# Editing a minibinder against Psb28, residue by residue

The target was Psb28, a protein associated with photosystem II, here from an ochrophyte alga. The binder was a minibinder of 83 residues.

Target sequence: MVIQIQLIEGKKETTIPLIKLTKSKNKQTGTATFVFIKPKTLMEKFSLKSITGVHLLWNNKKIVTNEVDLLFSEGQPFLVRALFIFKNPKEWFEFFSFMNAYSKETGFLISFHLINQEN

Starting design: MLVVVLKKGDKTRVYVMSKSELYDLFMNDLFEEYFEKNPGIRFKLDGRPVMVAYIDLDDDDDDDIITVTFIAVDGDEEFISNN

Modelled complex:
């Protein structure tokens, strides 16, 4: 079972992105924007020709975008920004399925200790 | 489970909810109604990373758009509602 993000095809990216979702209130259209700061797979061996798109992989499913920007700071690659476009509830549902699997794989759905004061 | 931070005006309310609950609020444009009906809690990280969802109810210059930002947060950060 494979649950990962790839910036370079075949290479697991372990850097956790910032993710911004924007959706129309009246339509089921919107975007997910993924931002990777100094992603490890690019920082290990830099090659612009190796970036083929950003792939979200989970449970034999895949979401892919070619809407990818590479930003440089001081001549060094420093940020990758990827834009996913969703046009209907089915695409949103699949994206949230990825988010759930990815969160579990990376450990972000961990047990936590609640402090209940004056609630 | 997710940590969800909703902001409106001078108020910040922190919640813990499932991904399916967040999905329903997002897809049905229910964040403001949820904010108004539900007081926030106090939440402290246990040193493991969590994904935190941020929604600013006042940040929308376009009335037709909902924005949610997910940020990975780790350490011993504490989230406090001012209901």
């Amino acid at each position: 079972m494979v649950i990962q993000i790839q910036l370079i095809e075949g290479k697991k990216e372990t850097t956790i992105p910032l993710i911004k979702l924007t959706k129309s209130k009246n339509k089921q259209t919107g975007t997910a924007t993924f931002v990777f700061i100094k992603p490890k797979t690019l920082m290990e061996k830099f090659s612009l020709k190796s970036i083929t798109g950003v792939h979200l992989l989970w449970n034999n499913k895949k979401i892919v975008t070619n809407e990818v920007d590479l930003l440089f700071s001081e001549g060094q690659p420093f940020l990758v920004r990827a834009l996913f476009i969703f046009k209907n509830p089915k695409e949103w549902f699949e994206f949230f399925s990825f988010m759930n699997a990815y969160s579990k794989e990376t450990g972000f759905l961990i047990s936590f200790h609640l402090i209940n004061q004056e609630n | 489970m997710l940590v969800v931070v909703l902001k409106k005006g001078d108020k910040t309310r922190v919640y813990v909810m499932s991904k399916s609950e967040l999905y329903d609020l997002f897809m049905n444009d229910l964040f403001e109604e949820y904010f108004e009906k539900n007081p926030g809690i106090r939440f402290k990280l246990d040193g493991r990373p969590v994904m935190v969802a941020y929604i600013d109810l006042d940040d929308d210059d376009d009335d037709d758009i909902i924005t949610v930002t997910f940020i990975a947060v780790d350490g011993d950060e504490e989230f406090i509602s001012n209901n």

The site combined a target strand running from L18 toward K25, a helical face bearing W92, F96 and M99, and a stretch from F108 to Q117. In the starting design, the binder's fifth strand paired with that target strand while its first helix lay against the helical face.

Every structure and every effect on binding described here was computed, and none was measured. A script chose the edits, making each on the best design so far, called the reference.

## 1. F70->S

Binder F70, in the fifth strand, shared a backbone hydrogen bond with target I19 and packed against target I19, L21 and M99. With F70->S, the binder was predicted to bind far less avidly, and no reliable pose emerged. Serine can make the same backbone bond, so the likely problem was trading a large ring for a small polar group on a hydrophobic patch.

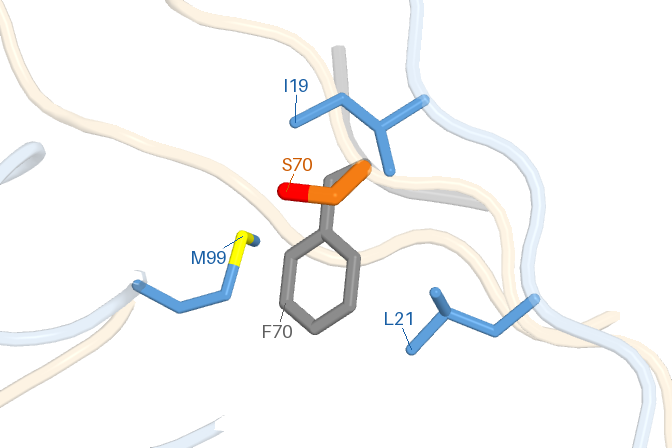
F70->S near target I19, L21 and M99, with the old side chain in gray, the new one in orange and target residues in blue. Each close-up shows one of several predicted models, with close polar atoms joined by dashes; a bond that most other predictions lack is treated as absent in the text.

## 2. D29->Y

Binder D29, in the loop after the first helix, rested against target K25. Introducing D29->Y sharply lowered predicted binding, and the complex could not be modelled with confidence. Tyrosine may have been too bulky for this loop.

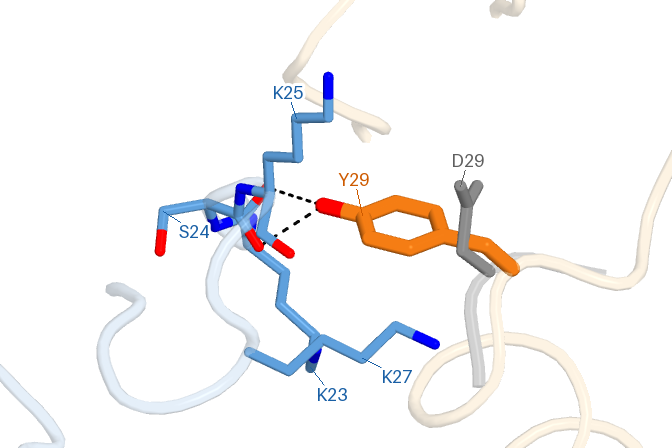
D29->Y beside target K23, S24, K25 and K27.

## 3. F70->N

This edit returned to binder F70, whose ring lay on target I19, L21 and M99. Given F70->N, the variant was expected to fall far short of the reference, again without a dependable pose. Asparagine is larger than serine but still polar, and together the results suggested that this patch needs hydrophobic bulk.

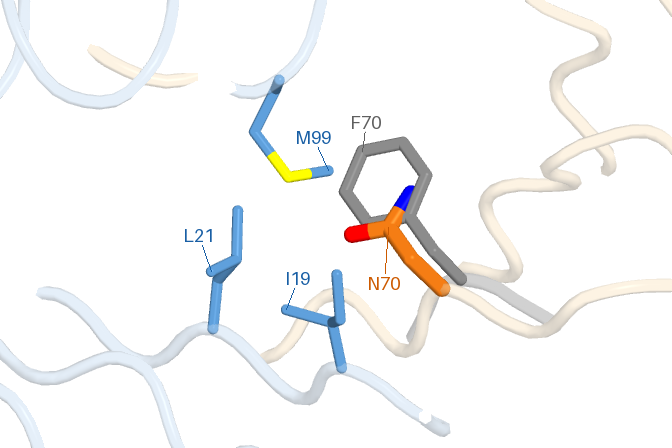
F70->N facing target I19, L21 and M99.

## 4. F26->Y

Binder F26, on the first helix, nestled among target L21, K23, W92 and F96. With F26->Y, modelled binding was much weaker.

Of those partners, the tyrosine kept only K23. Binder Y23 also lost target W92 and F93, and binder K19 stopped packing on target N100, although binder D29 gained a salt bridge to target K25. Tyrosine adds just a hydroxyl, but burying one without a partner is costly, and it probably unsettled the helix.

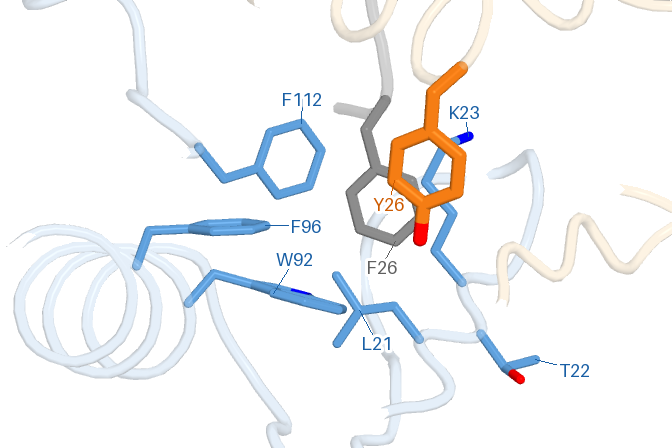
F26->Y among target L21, K23, W92 and F96.

## 5. V68->D

Binder V68, in the fifth strand, made a backbone hydrogen bond with target L21. Introducing V68->D caused a large drop in predicted binding and left no trustworthy pose. Valine suits a strand, whereas aspartate is a poor strand former and would put a charge beside a leucine. Either could have disrupted the pairing.

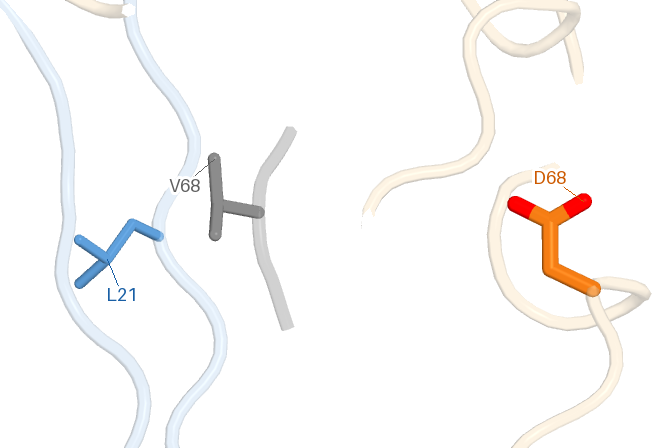
V68->D next to target L21.

## 6. D29->N

Here binder D29, the loop residue touching target K25, became its amide counterpart. Given D29->N, the variant was expected to surpass the reference, and it became the new one.

N29 still touched target K25. Binder Y23 gained a hydrogen bond to target N100 while losing target W92 and F93, binder M27 reached target F96, and binder D60 formed a salt bridge with target K25. Removing a charge alone was unlikely to be the explanation, since tyrosine had done that too. Asparagine keeps the size of aspartate and can donate hydrogen bonds, which may have suited the loop.

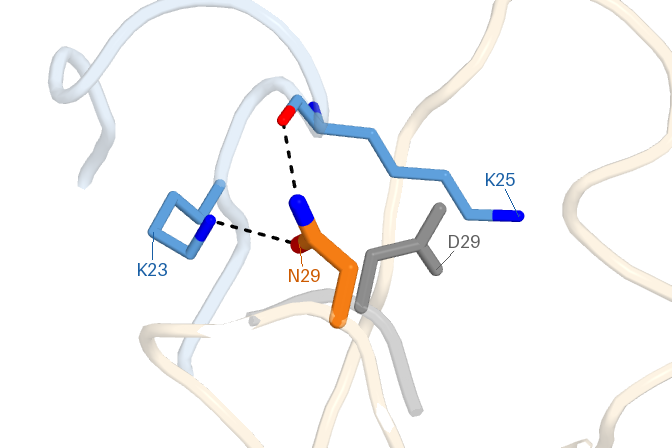
D29->N alongside target K23 and K25.

## 7. D46->K

In the reference, which now carried N29, binder loop residue D46 touched target S111 and hydrogen bonded to it. With D46->K, the binder was predicted to bind much as before, so the edit was not kept. The lysine only grazed target H113, and the salt bridge from binder D60 to target K25 disappeared. Neither that bridge nor the S111 bond seemed essential.

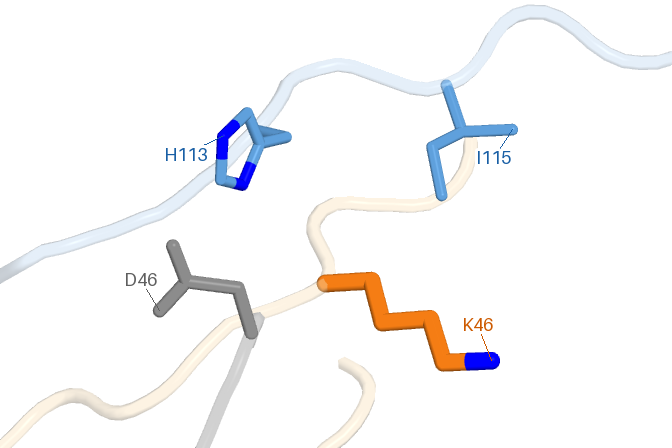
D46->K near target H113 and I115.

## 8. I65->T

Binder I65, at the start of the fifth strand, leaned on target T22. Introducing I65->T left predicted binding about intact, and the reference stayed.

The threonine touched target T22 and K23. Binder F43 gained target I110, while binder K19 lost its hydrogen bond to target S103 and binder D60 its salt bridge. Threonine is beta-branched like isoleucine, which probably preserved the strand in these polar surroundings.

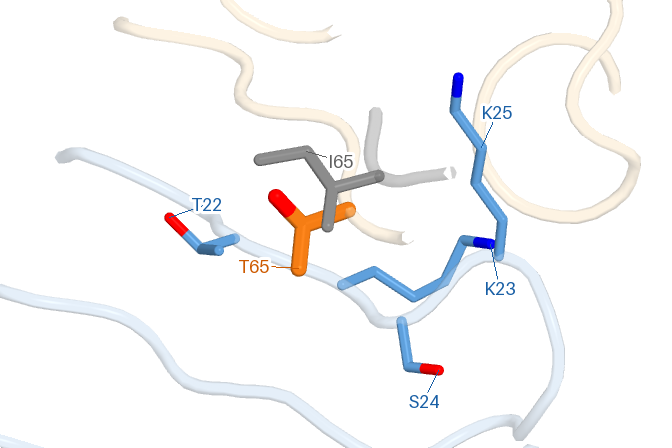
I65->T beside target T22, K23, S24 and K25.

## 9. R48->Q

Binder R48, in a loop, only brushed target L109. Given R48->Q, the variant was expected to roughly equal the reference, and it was not adopted. Glutamine made faint contact with target L109, I110 and S111, suggesting a peripheral position where the charge mattered little.

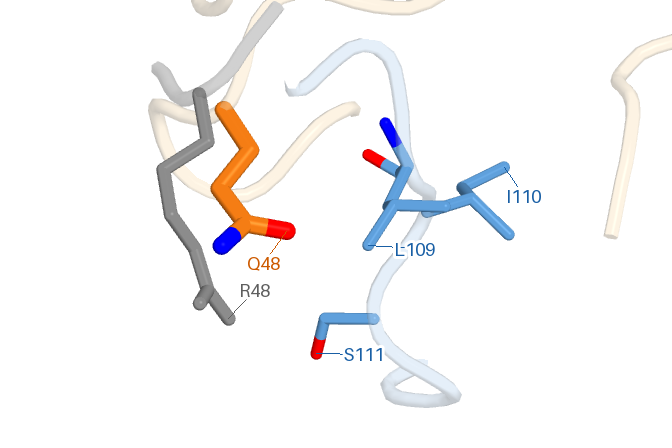
R48->Q near target L109, I110 and S111.

## 10. F43->Y

Binder F43, in the third strand, packed against target F112 and L114. With F43->Y, the binder was predicted to bind less avidly. The pose shifted, the tyrosine held no lasting target contact, and the binder's D60 salt bridge was lost. As at binder position 26, a hydroxyl seemed unwelcome among hydrophobic neighbors.

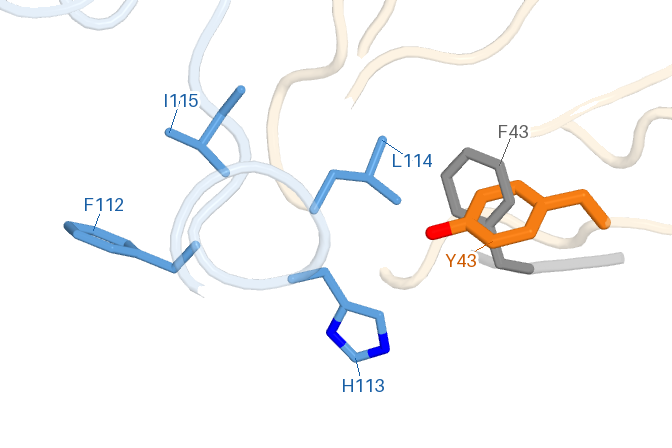
F43->Y facing target F112, H113, L114 and I115.

## 11. I71->E

Binder I71, in the fifth strand, lay against target L18. Introducing I71->E lowered predicted binding.

The glutamate found no stable partner on the target. Binder V16 gained target L114 and binder F26 a backbone-mediated hydrogen bond with target K23, while binder D60 lost its salt bridge. A charged side chain was probably a poor substitute for isoleucine opposite a leucine.

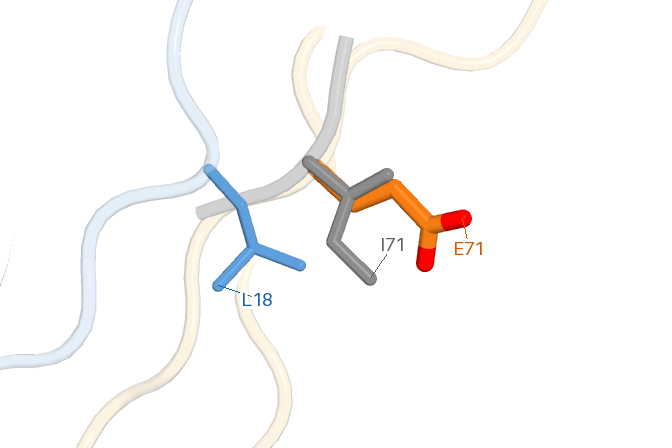
I71->E next to target L18.

## 12. R42->E

Binder R42, in the third strand, rested on target I115. Given R42->E, the variant was expected to fall short of the reference.

The glutamate made no persistent target contact, and the first helix's contacts rearranged. Binder K19 and L22 picked up target F96 as binder M27 lost it, K19 lost its bond to target S103, and binder Y23 switched its hydrogen bond from target N100 to the backbone of target P89. Arginine's reach may have mattered, but the edit changed length and charge together.

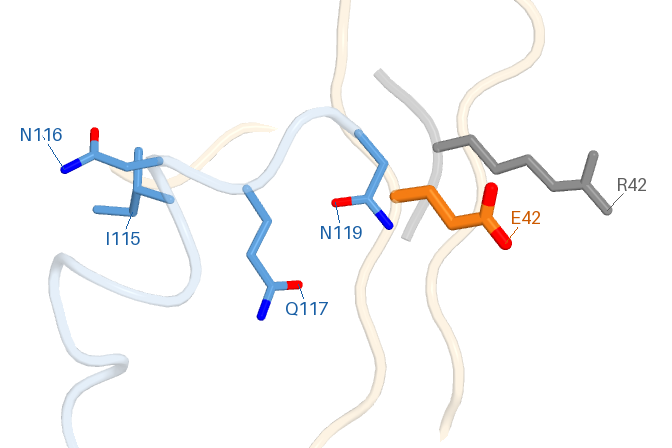
R42->E near target I115, N116, Q117 and N119.

## 13. M1->G

Binder M1, at the N terminus, made only glancing contact with target I110. With M1->G, modelled binding was far weaker, and no convincing pose was found. So slight a contact did not explain the loss, though methionine may have helped hold the binder's own fold together.

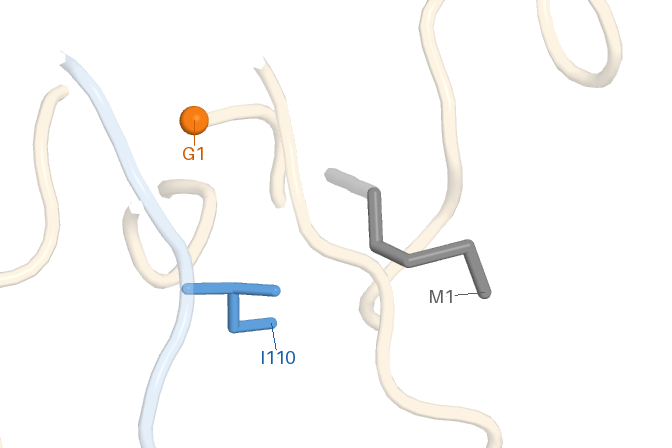
M1->G beside target I110.

## 14. K44->Y

Binder K44, in the third strand, paired with target H113 through a backbone hydrogen bond. Introducing K44->Y greatly reduced predicted binding, leaving the binder's placement uncertain. Tyrosine can form the same backbone bond, so that contact offered no clear explanation.

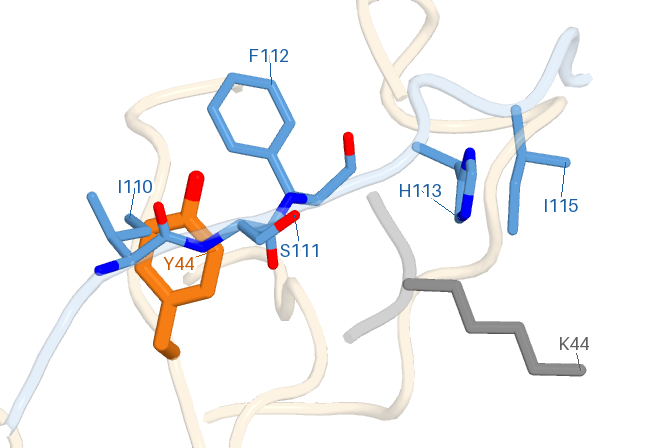
K44->Y near target S111, F112, H113 and I115.

## 15. M27->F

Binder M27, on the first helix, packed against target K23, W92 and F96. Given M27->F, the variant was expected to trail the reference. The ring kept target W92 but exchanged K23 and F96 for target Q28 and F93. Flexible methionine probably fitted this space better than a rigid ring could.

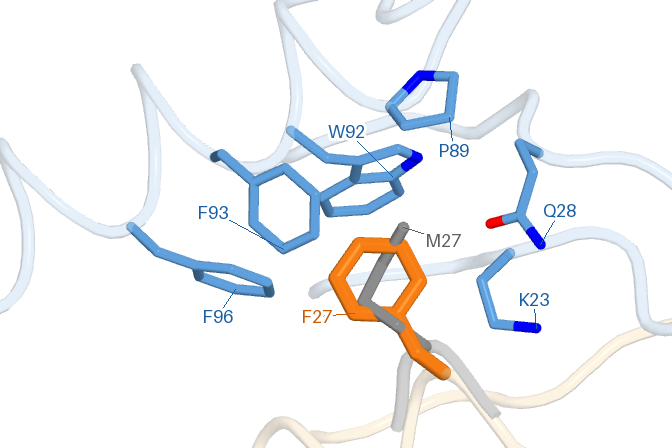
M27->F among target K23, Q28, W92, F93 and F96.

## 16. E36->D

Binder E36, on the second helix, had no consistent contact with the target. With E36->D, the binder was predicted to bind about as before, and the reference was unchanged. Aspartate also stayed clear of the target, as one would expect of a conservative edit away from the interface. The binder's D60 salt bridge vanished even here, suggesting it was fragile.

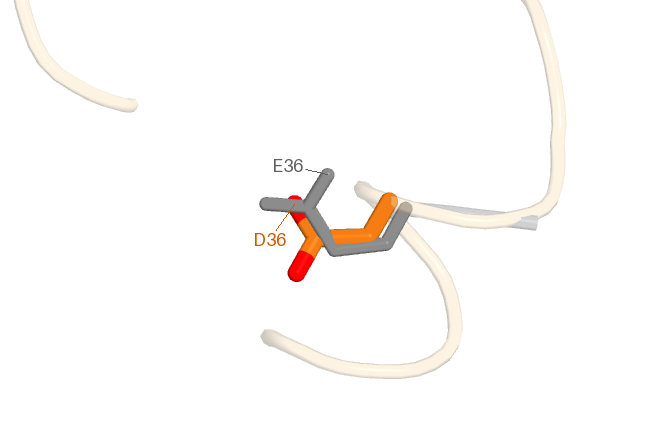
E36->D, with no target residue close enough to be drawn.

## 17. A72->I

Binder A72, in the fifth strand, sat against target F108. Introducing A72->I weakened predicted binding.

Isoleucine kept target F108 and added target I16, but binder Y23 lost its hydrogen bond to target N100 and binder D60 its salt bridge. The extra bulk may have nudged the binder out of its best fit, despite the added hydrophobic contact.

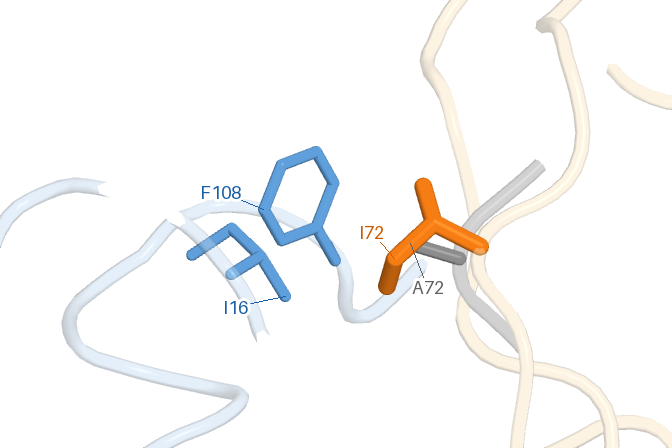
A72->I near target I16 and F108.

## 18. K44->V

This edit revisited binder K44, the backbone partner of target H113. Given K44->V, the variant was expected to fall far below the reference, and no pose could be trusted. Both valine and tyrosine favor strands, so strand preference was an unlikely cause. Lysine's charge or flexibility may have mattered in a way the contacts did not reveal.

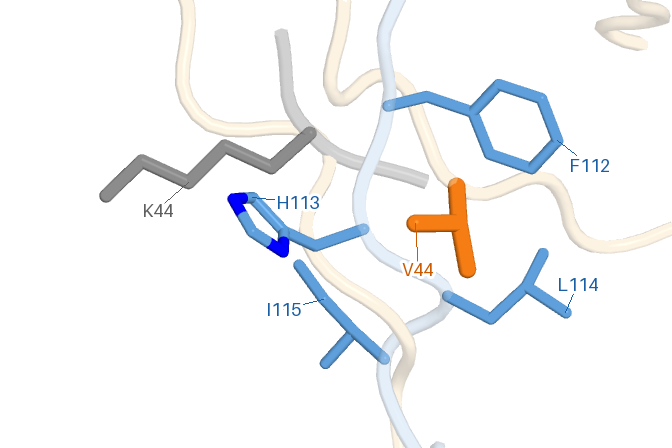
K44->V beside target F112, H113, L114 and I115.

## 19. K19->F

Binder K19, on the first helix, packed against target N100 and hydrogen bonded to target S103. With K19->F, the binder was predicted to bind more avidly, and this variant became the reference.

The ring packed against target M99, N100 and S103. Binder L22 gained target F96, and binder Y23 regained target W92 and moved its hydrogen bond from target N100 to the backbone of target P89. Binder M27 lost target F96, and binder D60 its salt bridge. Covering M99 probably extended the hydrophobic interface enough to outweigh the lost polar contacts.

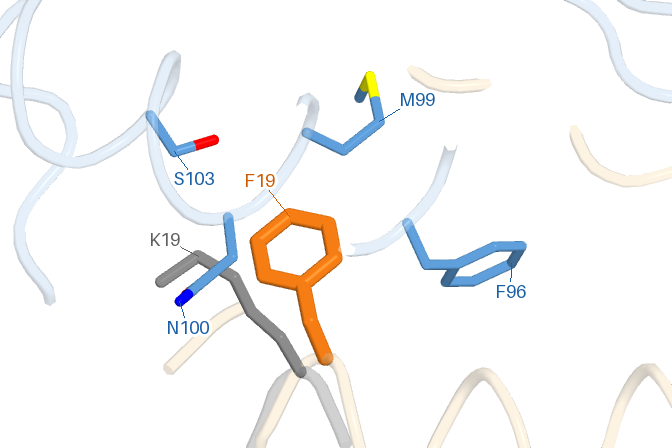
K19->F facing target F96, M99, N100 and S103.

## The resulting design

The best design overall carried D29->N + K19->F. It was predicted to bind far better than the starting design, with a confidently modelled interface.

Final sequence: MLVVVLKKGDKTRVYVMSFSELYDLFMNNLFEEYFEKNPGIRFKLDGRPVMVAYIDLDDDDDDDIITVTFIAVDGDEEFISNN

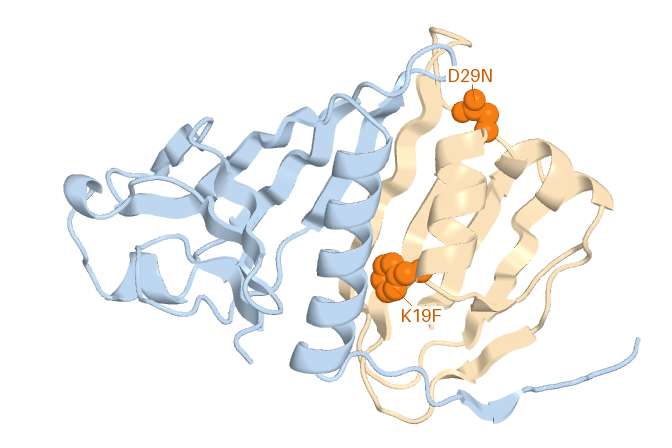
The whole final complex, with the target in pale blue, the binder in pale orange and the side chains that differ from the start as orange spheres.

## What this target wants

The predictions favored a binder that paired its fifth strand with target I19, L21 and K23 and backed that pairing with hydrophobic side chains. Binder V68, F70 and I71 each did better than the polar or charged replacements tried, while A72 did better left small.

Against the target's helical face, they favored phenylalanine at binder positions 19 and 26 and flexible methionine at 27. At binder position 29 they preferred compact, neutral asparagine, which in the final model hydrogen bonded to target K23 and the backbone of target K25. Along the target's I110 to Q117 stretch, they favored keeping binder R42, F43, K44 and M1, although the reasons for the last two remained unclear.

Binder positions 36, 46, 48 and 65 tolerated the edits tried. The predictions argued against adding a hydroxyl to binder F26 or F43, putting polar groups on the target's hydrophobic patches, and adding bulk at binder positions 29 and 72.